Q: What are the two sequences?

A: The target, from the bacterial dihydrolipoyllysine-residue acetyltransferase component of pyruvate dehydrogenase complex: MMVTVKLPKLGELAEMAVLLEWRCAPGDVVVEGQALAEMETDKVTTDLPSPVAGKVVELLAGIDDEMTVGDPLLRIDTA

The starting nanobody: QVQLVESGGGLVQAGGSLRLSCAASGSIFSFYTMGWYRQAPGKERELVAAILFIGITEYADSVKGRFTISRDNAKNTVYLQMNSLKPEDTAVYYCNFEDYVSESDSGGPDDYWGKGTPVTVSS

Predicted starting complex, target first:
């Protein structure tokens, strides 16, 4: 099953985040909880954990992109 | 899809307490926000409380110190403990689930709402 992981709200007032770095690439197999990307919000830098196990198919955002909650980040094949 | 079932509403006297429950079922991933909204007759629906996927809670200013949101991850259930109730808390309370993992790559989370549970606070 193919799913799109979207930017969740990372803090009480954090409506946006900046993608600082990817910690995965297309073709990688990831487990639930594995760090996928480093994100920066207003006051906090944090790793975005994978919500699912699977194979990374496509990265949908670029490094230094300013992103809004709900923006697509990557696609994962969970099959 | 996600289905939401609210319970725990009813009639209560001012100063009293109620505990609302919202159980989520269906295809549930770990990236979600759950919360409670309320709508009184003739007013816009407003946020009451929410739990973000990272565990941070948000509250409307009008309920801070009186309401507590909590979550049981094993049951995919969120609770709203409402203490020191006032007549202005009278409304239909709706559970909300925002899913940040979906089959669609269109912008915005998948948004799910319960049918609502009425709460009446009499003086």
């Amino acid at each position: 099953m193919m799913v799109t992981v979207k930017l969740p709200k990372l803090g009480e007032l954090a409506e946006m985040a900046v993608l600082l770095e990817w910690r995965c690439a297309p073709g990688d197999v990831v487990v639930e909880g594995q760090a996928l990307a480093e994100m920066e919000t207003d006051k906090v830098t944090t790793d975005l954990p994978s919500p699912v196990a699977g194979k990374v198919v496509e990265l949908l955002a670029g490094i230094d992109d300013e992103m809004t909650v709900g923006d697509p980040l990557l696609r994962i094949d969970t099959a | 899809q996600v289905q939401l079932v609210e319970s725990g509403g009813g009639l209560v006297q001012a100063g009293g307490s109620l505990r609302l429950s919202c159980a989520a079922s269906g295809s549930i991933f770990s990236f979600y926000t759950m919360g409670w909204y309320r709508q009184a007759p003739g007013k816009e629906r407003e946020l009451v409380a929410a739990i973000l996927f990272i565990g941070i809670t948000e509250y409307a200013d009008s309920v801070k110190g009186r309401f507590t949101i909590s979550r049981d991850n094993a049951k995919n259930t969120v609770y709203l403990q409402m203490n020191s109730l006032k007549p202005e808390d009278t409304a239909v309370y709706y559970c909300n689930f925002e899913d940040y993992v979906s089959e669609s790559d269109s912008g915005g989370p998948d948004d799910y709402w319960g049918k609502g549970t009425p709460v009446t606070v009499s003086s």

Numbering is sequential along each chain, with no antibody scheme. All structures and binding effects here are computed, not measured.

Q: Where does the nanobody sit?

A: CDR3 runs along the target's N-terminal strand around T4 and K6. CDR1 covers a nonpolar patch including target P8, L48, P49 and P51, and CDR2 meets the target loop beginning around K9.

Q: What do F31Y in CDR1 and G108A in CDR3 do?

A: Predicted affinity decreases. Binder F31 touches target V5, P8, L48, P49 and P51, whereas tyrosine reaches only P49. Binder A108 lacks glycine's backbone hydrogen bond with target G70. Either loss could matter.

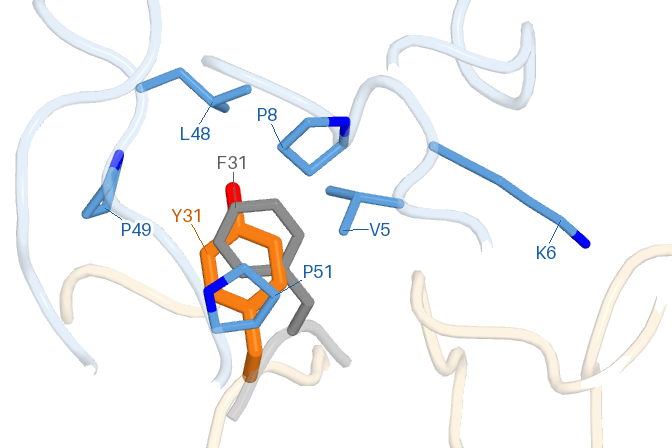
F31Y near target P8, L48, P49 and P51, with the old side chain gray, the new one orange and target residues blue. Only one of the repeated predictions is pictured each time, with dashes for its possible hydrogen bonds; the description keeps to bonds found in a majority of the models.

Q: And L52N in CDR2 with S106G in CDR3?

A: Predicted affinity increases greatly, making this the running best. Leucine rests against target K9 and G11, while asparagine hydrogen-bonds to the K9 backbone. Binder 106 keeps its backbone bond to target K6. A polar group plausibly suits the exposed loop backbone, though the edits are not separated.

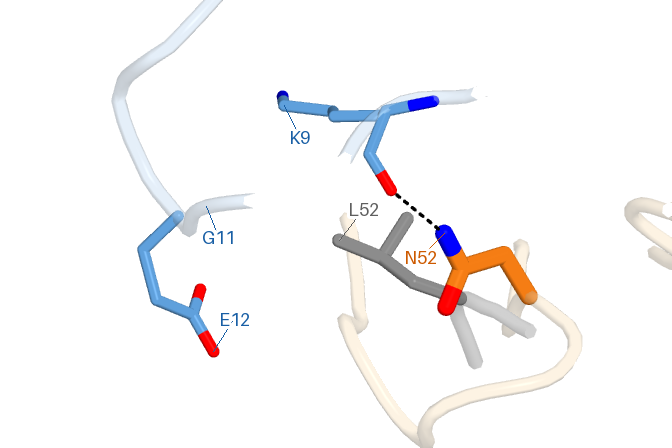
L52N beside target K9, G11 and E12.

Q: What about Y100K with G106S, both in CDR3?

A: The pair is predicted to be very damaging. Lysine loses the tyrosine's contact with target V69, serine only grazes target K6, and the nanobody shifts, taking its F31 off much of the nonpolar patch.

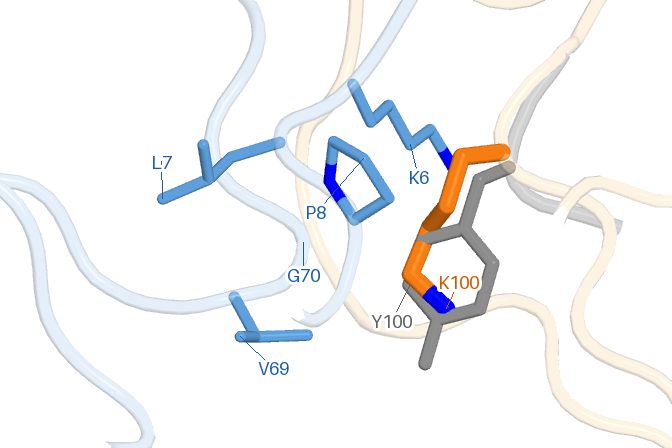
Y100K among target K6, L7, P8, V69 and G70.

Q: How do F29Y and F31L fare in CDR1?

A: They are predicted to be advantageous, and both join the running best. Binder Y29 keeps target V52 but leaves M1; binder L31 leaves target V5 but keeps P8, L48, P49 and P51. Meanwhile binder F53 gains target L10 and P49. The contacts do not single out either edit.

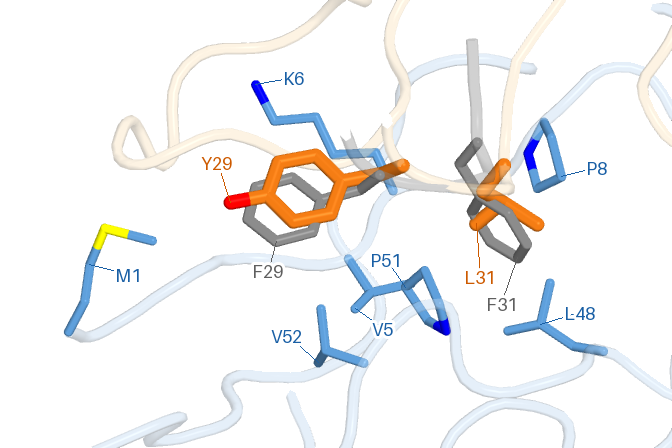
F31L and F29Y near target P8, L48, P51 and V52.

Q: What happens with E58M in CDR2?

A: It is predicted to be harmless, with no clear gain, so glutamate stays. Contact moves from target L13 to E12, suggesting that this position contributes little.

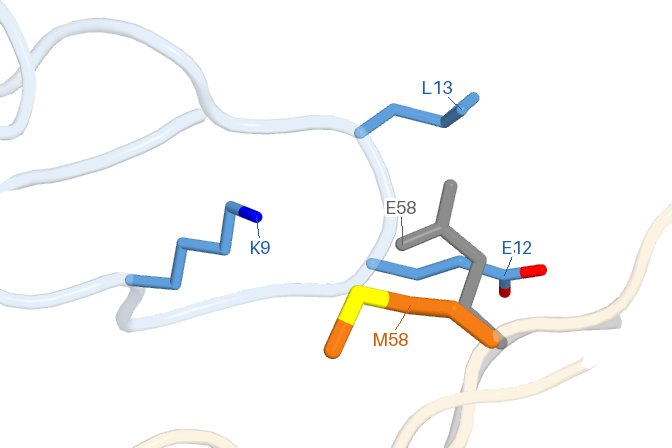
E58M near target K9, E12 and L13.

Q: And I56S, also in CDR2?

A: This is predicted to be helpful and enters the running best. Isoleucine lies against target G11 and E12; serine hydrogen-bonds to the E12 backbone. Binder N52 adds a bond to the target L10 backbone and contact with L13, and binder T33 meets target K9. The smaller polar residue probably lets the loops fit more closely.

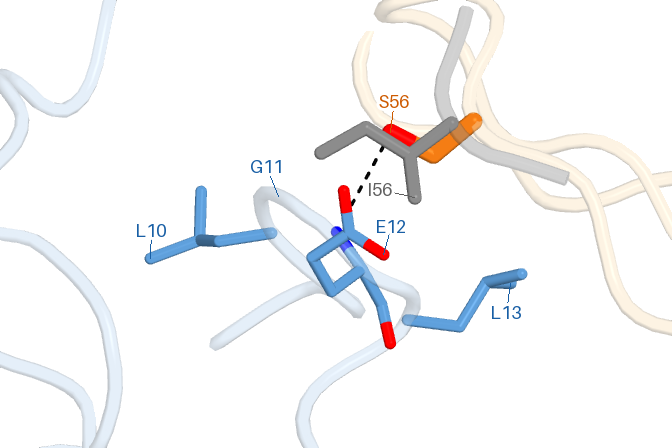
I56S beside target L10, G11, E12 and L13.

Q: What does N52S do?

A: Predicted affinity decreases. Asparagine's bonds to the target K9 and L10 backbone disappear, as does its L13 contact. Serine scarcely reaches K9 and is probably too short.

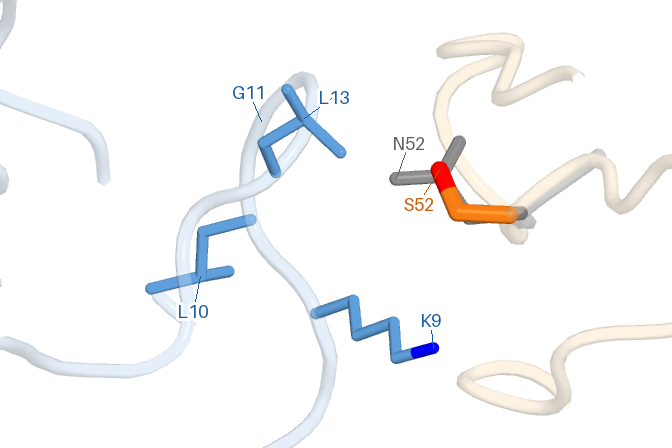
N52S facing target K9, L10, G11 and L13.

Q: How about L31Y with E103L in CDR3?

A: Together they are predicted to be very harmful. Tyrosine keeps leucine's contacts, adding target V5 and a bond to the P49 backbone, and binder 103 still touches target M1. Binder F53 loses target P49, but the contacts do not explain so large a drop.

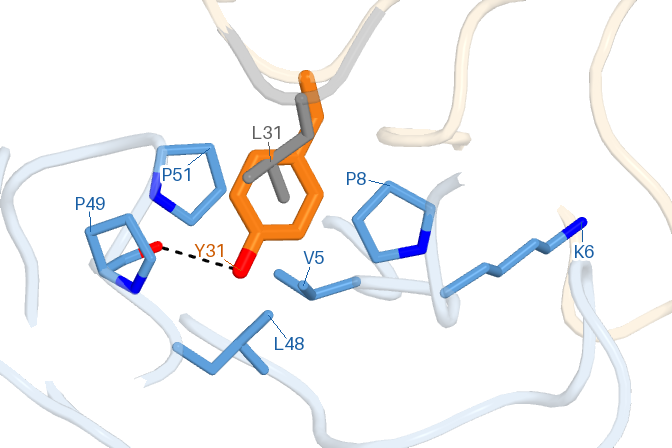
L31Y among target V5, P8, L48, P49 and P51.

Q: What about Y100W?

A: Predicted affinity decreases sharply. Tryptophan keeps the backbone bond with target K6 but trades packing against K6 and L7 for K9, and binder G106 loses its bond to K6. The larger ring seems to unsettle CDR3.

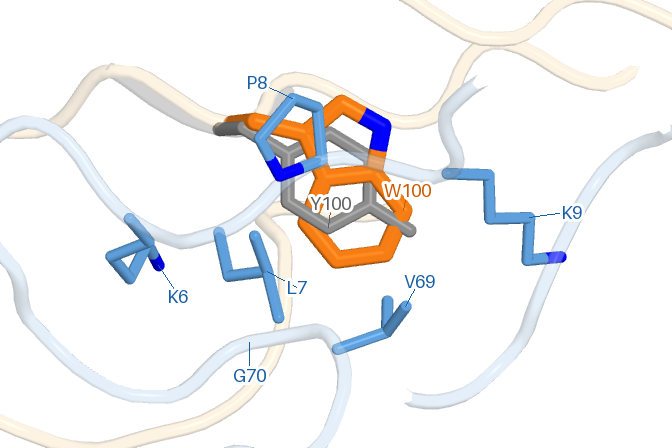
Y100W near target K6, L7, P8, K9, V69 and G70.

Q: And S30N with L31A in CDR1?

A: This candidate is predicted to be severely damaging. Serine only brushes target S50 and P51, and asparagine finds a hydrogen bond to target E32. Alanine, however, makes no lasting contact, and vacating the nonpolar patch is the likelier cost.

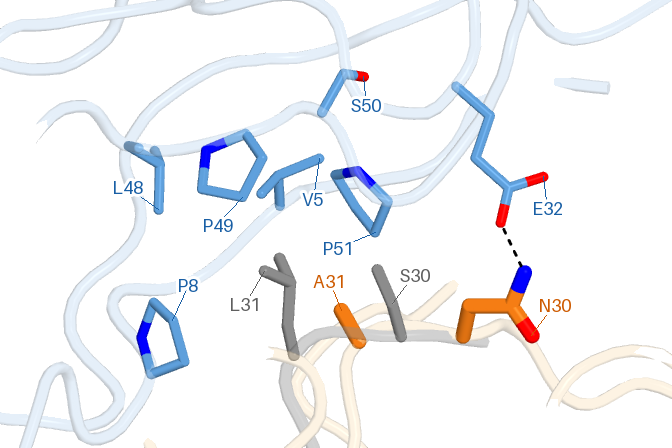
L31A and S30N near target P8, E32, L48, P49 and P51.

Q: What comes of E98Y and S102F in CDR3?

A: A large decrease in predicted affinity. Tyrosine gives up glutamate's salt bridge with target K9. Phenylalanine keeps the backbone bond with target T4, but binder D105 loses its salt bridge with target R75. Both lost charge pairs may contribute.

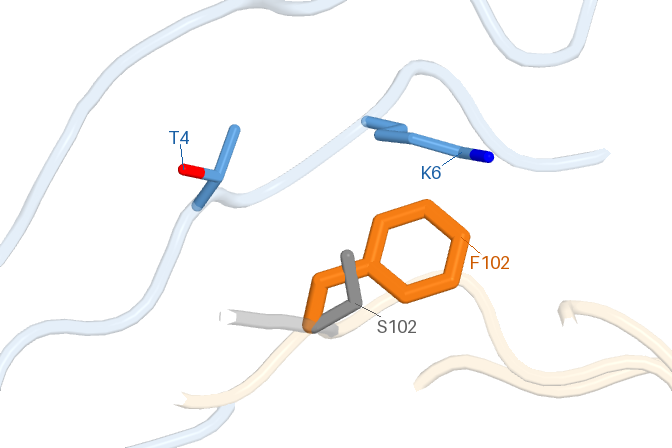
S102F beside target T4 and K6.

Q: How does L31D with G108Y fare?

A: It is predicted to be strongly harmful. Aspartate leaves the nonpolar patch, where a charge is presumably ill suited. Tyrosine forfeits glycine's backbone bonds to target K6 and G70, perhaps for lack of room.

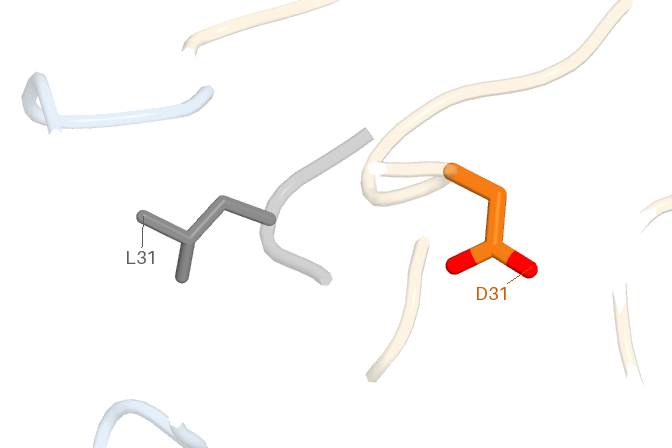
L31D, with the old binder laid onto the new pose and no target residue near enough to draw.

Q: And L31F with N52T?

A: Predicted affinity decreases steeply. Phenylalanine covers leucine's patch plus target V5. Threonine touches target K9 without asparagine's backbone bonds, and binder S56 loses its bond to target E12. That points toward CDR2, without excluding the other edit.

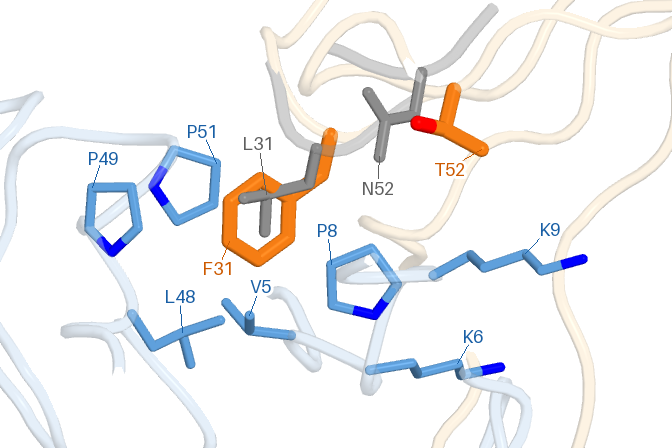
L31F and N52T near target P8, K9, L48, P49 and P51.

Q: What does Y29D do?

A: It is predicted to be damaging. Aspartate drops the ring's contact with target V52, and binder L31 slips off target P8, so the ring may also steady CDR1.

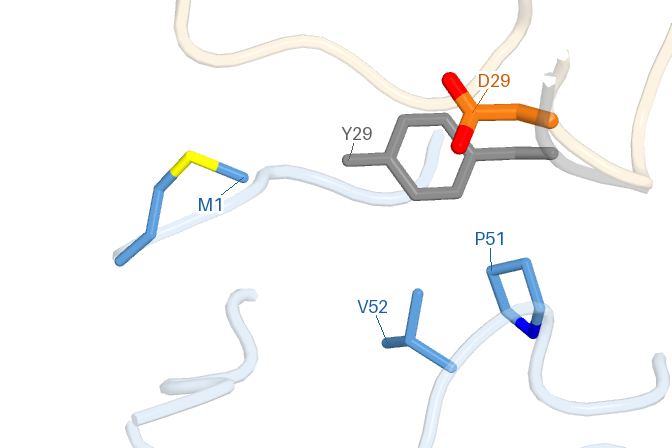
Y29D near target M1, P51 and V52.

Q: What about N52D?

A: Predicted affinity decreases greatly, despite the similar shape. Aspartate bonds to the target G11 backbone instead of K9 and L10, and loses L13. It lacks the amide hydrogens that probably pair with backbone carbonyls.

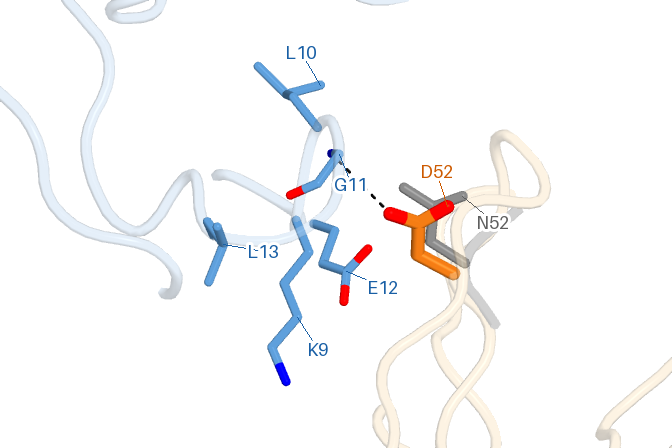
N52D along the target loop from K9 to L13.

Q: And T33W in CDR1 with Y100E?

A: The combination is predicted to be highly damaging. Tryptophan adds target L13 and a K9 backbone bond to threonine's K9 contact, but glutamate loses target L7, V69 and G70. The pose shifts, pulling binder L31 from most of its patch.

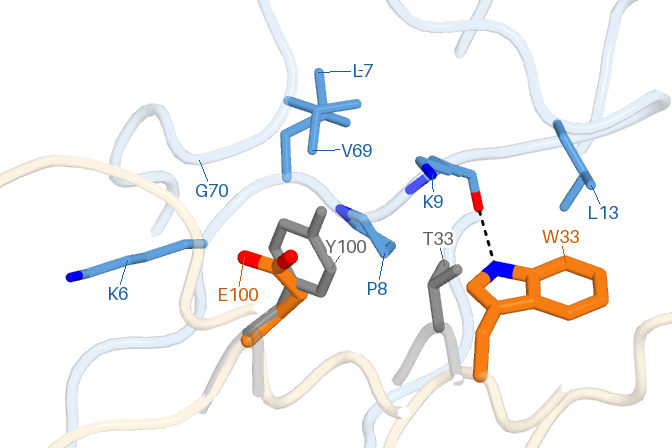
Y100E and T33W near target K6, P8, K9, L13 and V69.

Q: How do Y100R and G108F fare?

A: They are predicted to be very harmful. Arginine misses target V69 and G70, while phenylalanine loses glycine's bonds to target K6 and G70. With both links to G70 gone, the nanobody sits differently, and its L31 leaves target P8, P49 and P51.

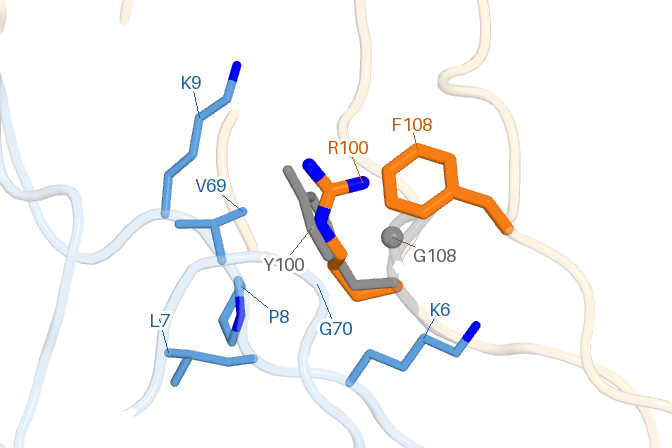
Y100R and G108F near target K6, L7, P8, V69 and G70.

Q: What happens with Y29A?

A: Predicted affinity decreases. As with aspartate, contact with target V52 vanishes and binder L31 leaves target P8. This suggests that the missing ring matters more than added charge.

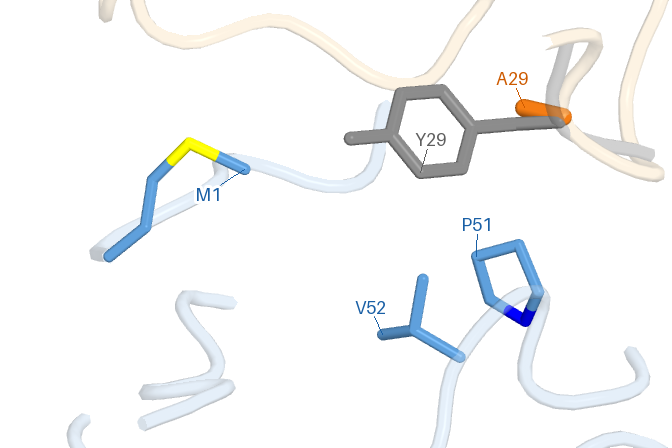
Y29A near target M1, P51 and V52.

Q: Which design is best overall?

A: The one carrying F29Y, F31L, L52N, I56S and S106G. Its predicted affinity is far above the start's, and its interface is modelled confidently.

Its sequence: QVQLVESGGGLVQAGGSLRLSCAASGSIYSLYTMGWYRQAPGKERELVAAINFIGSTEYADSVKGRFTISRDNAKNTVYLQMNSLKPEDTAVYYCNFEDYVSESDGGGPDDYWGKGTPVTVSS

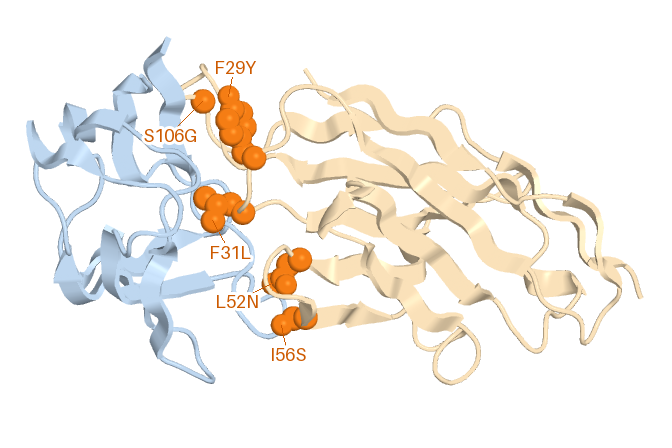
The final complex, with the target pale blue, the binder pale orange and side chains differing from the start as orange spheres.

Q: What does this target want from a binder?

A: The predictions favor small polar side chains facing the backbone of the target's K9 to E12 loop: asparagine at binder 52, where serine and aspartate each fall short, and serine at 56.

In CDR1 they favor a ring at binder 29 against target V52, and leucine at 31 on target P8, L48, P49 and P51, although 31 never changes alone.

In CDR3 they favor tyrosine at binder 100, spanning target K6 to P8 plus V69 and G70, with backbone bonds to target T4 and K6 intact. Glycines at binder 106 and 108, and the salt bridges from binder E98 and D105 to target K9 and R75, look worth keeping, on evidence from paired edits.

They disfavor tryptophan at binder 100 and alanine or aspartate at 29. Less certainly, they disfavor charge at 31 or 100, alanine or tyrosine at 31, and any side chain at 108. Extra contacts alone do not ensure higher predicted affinity.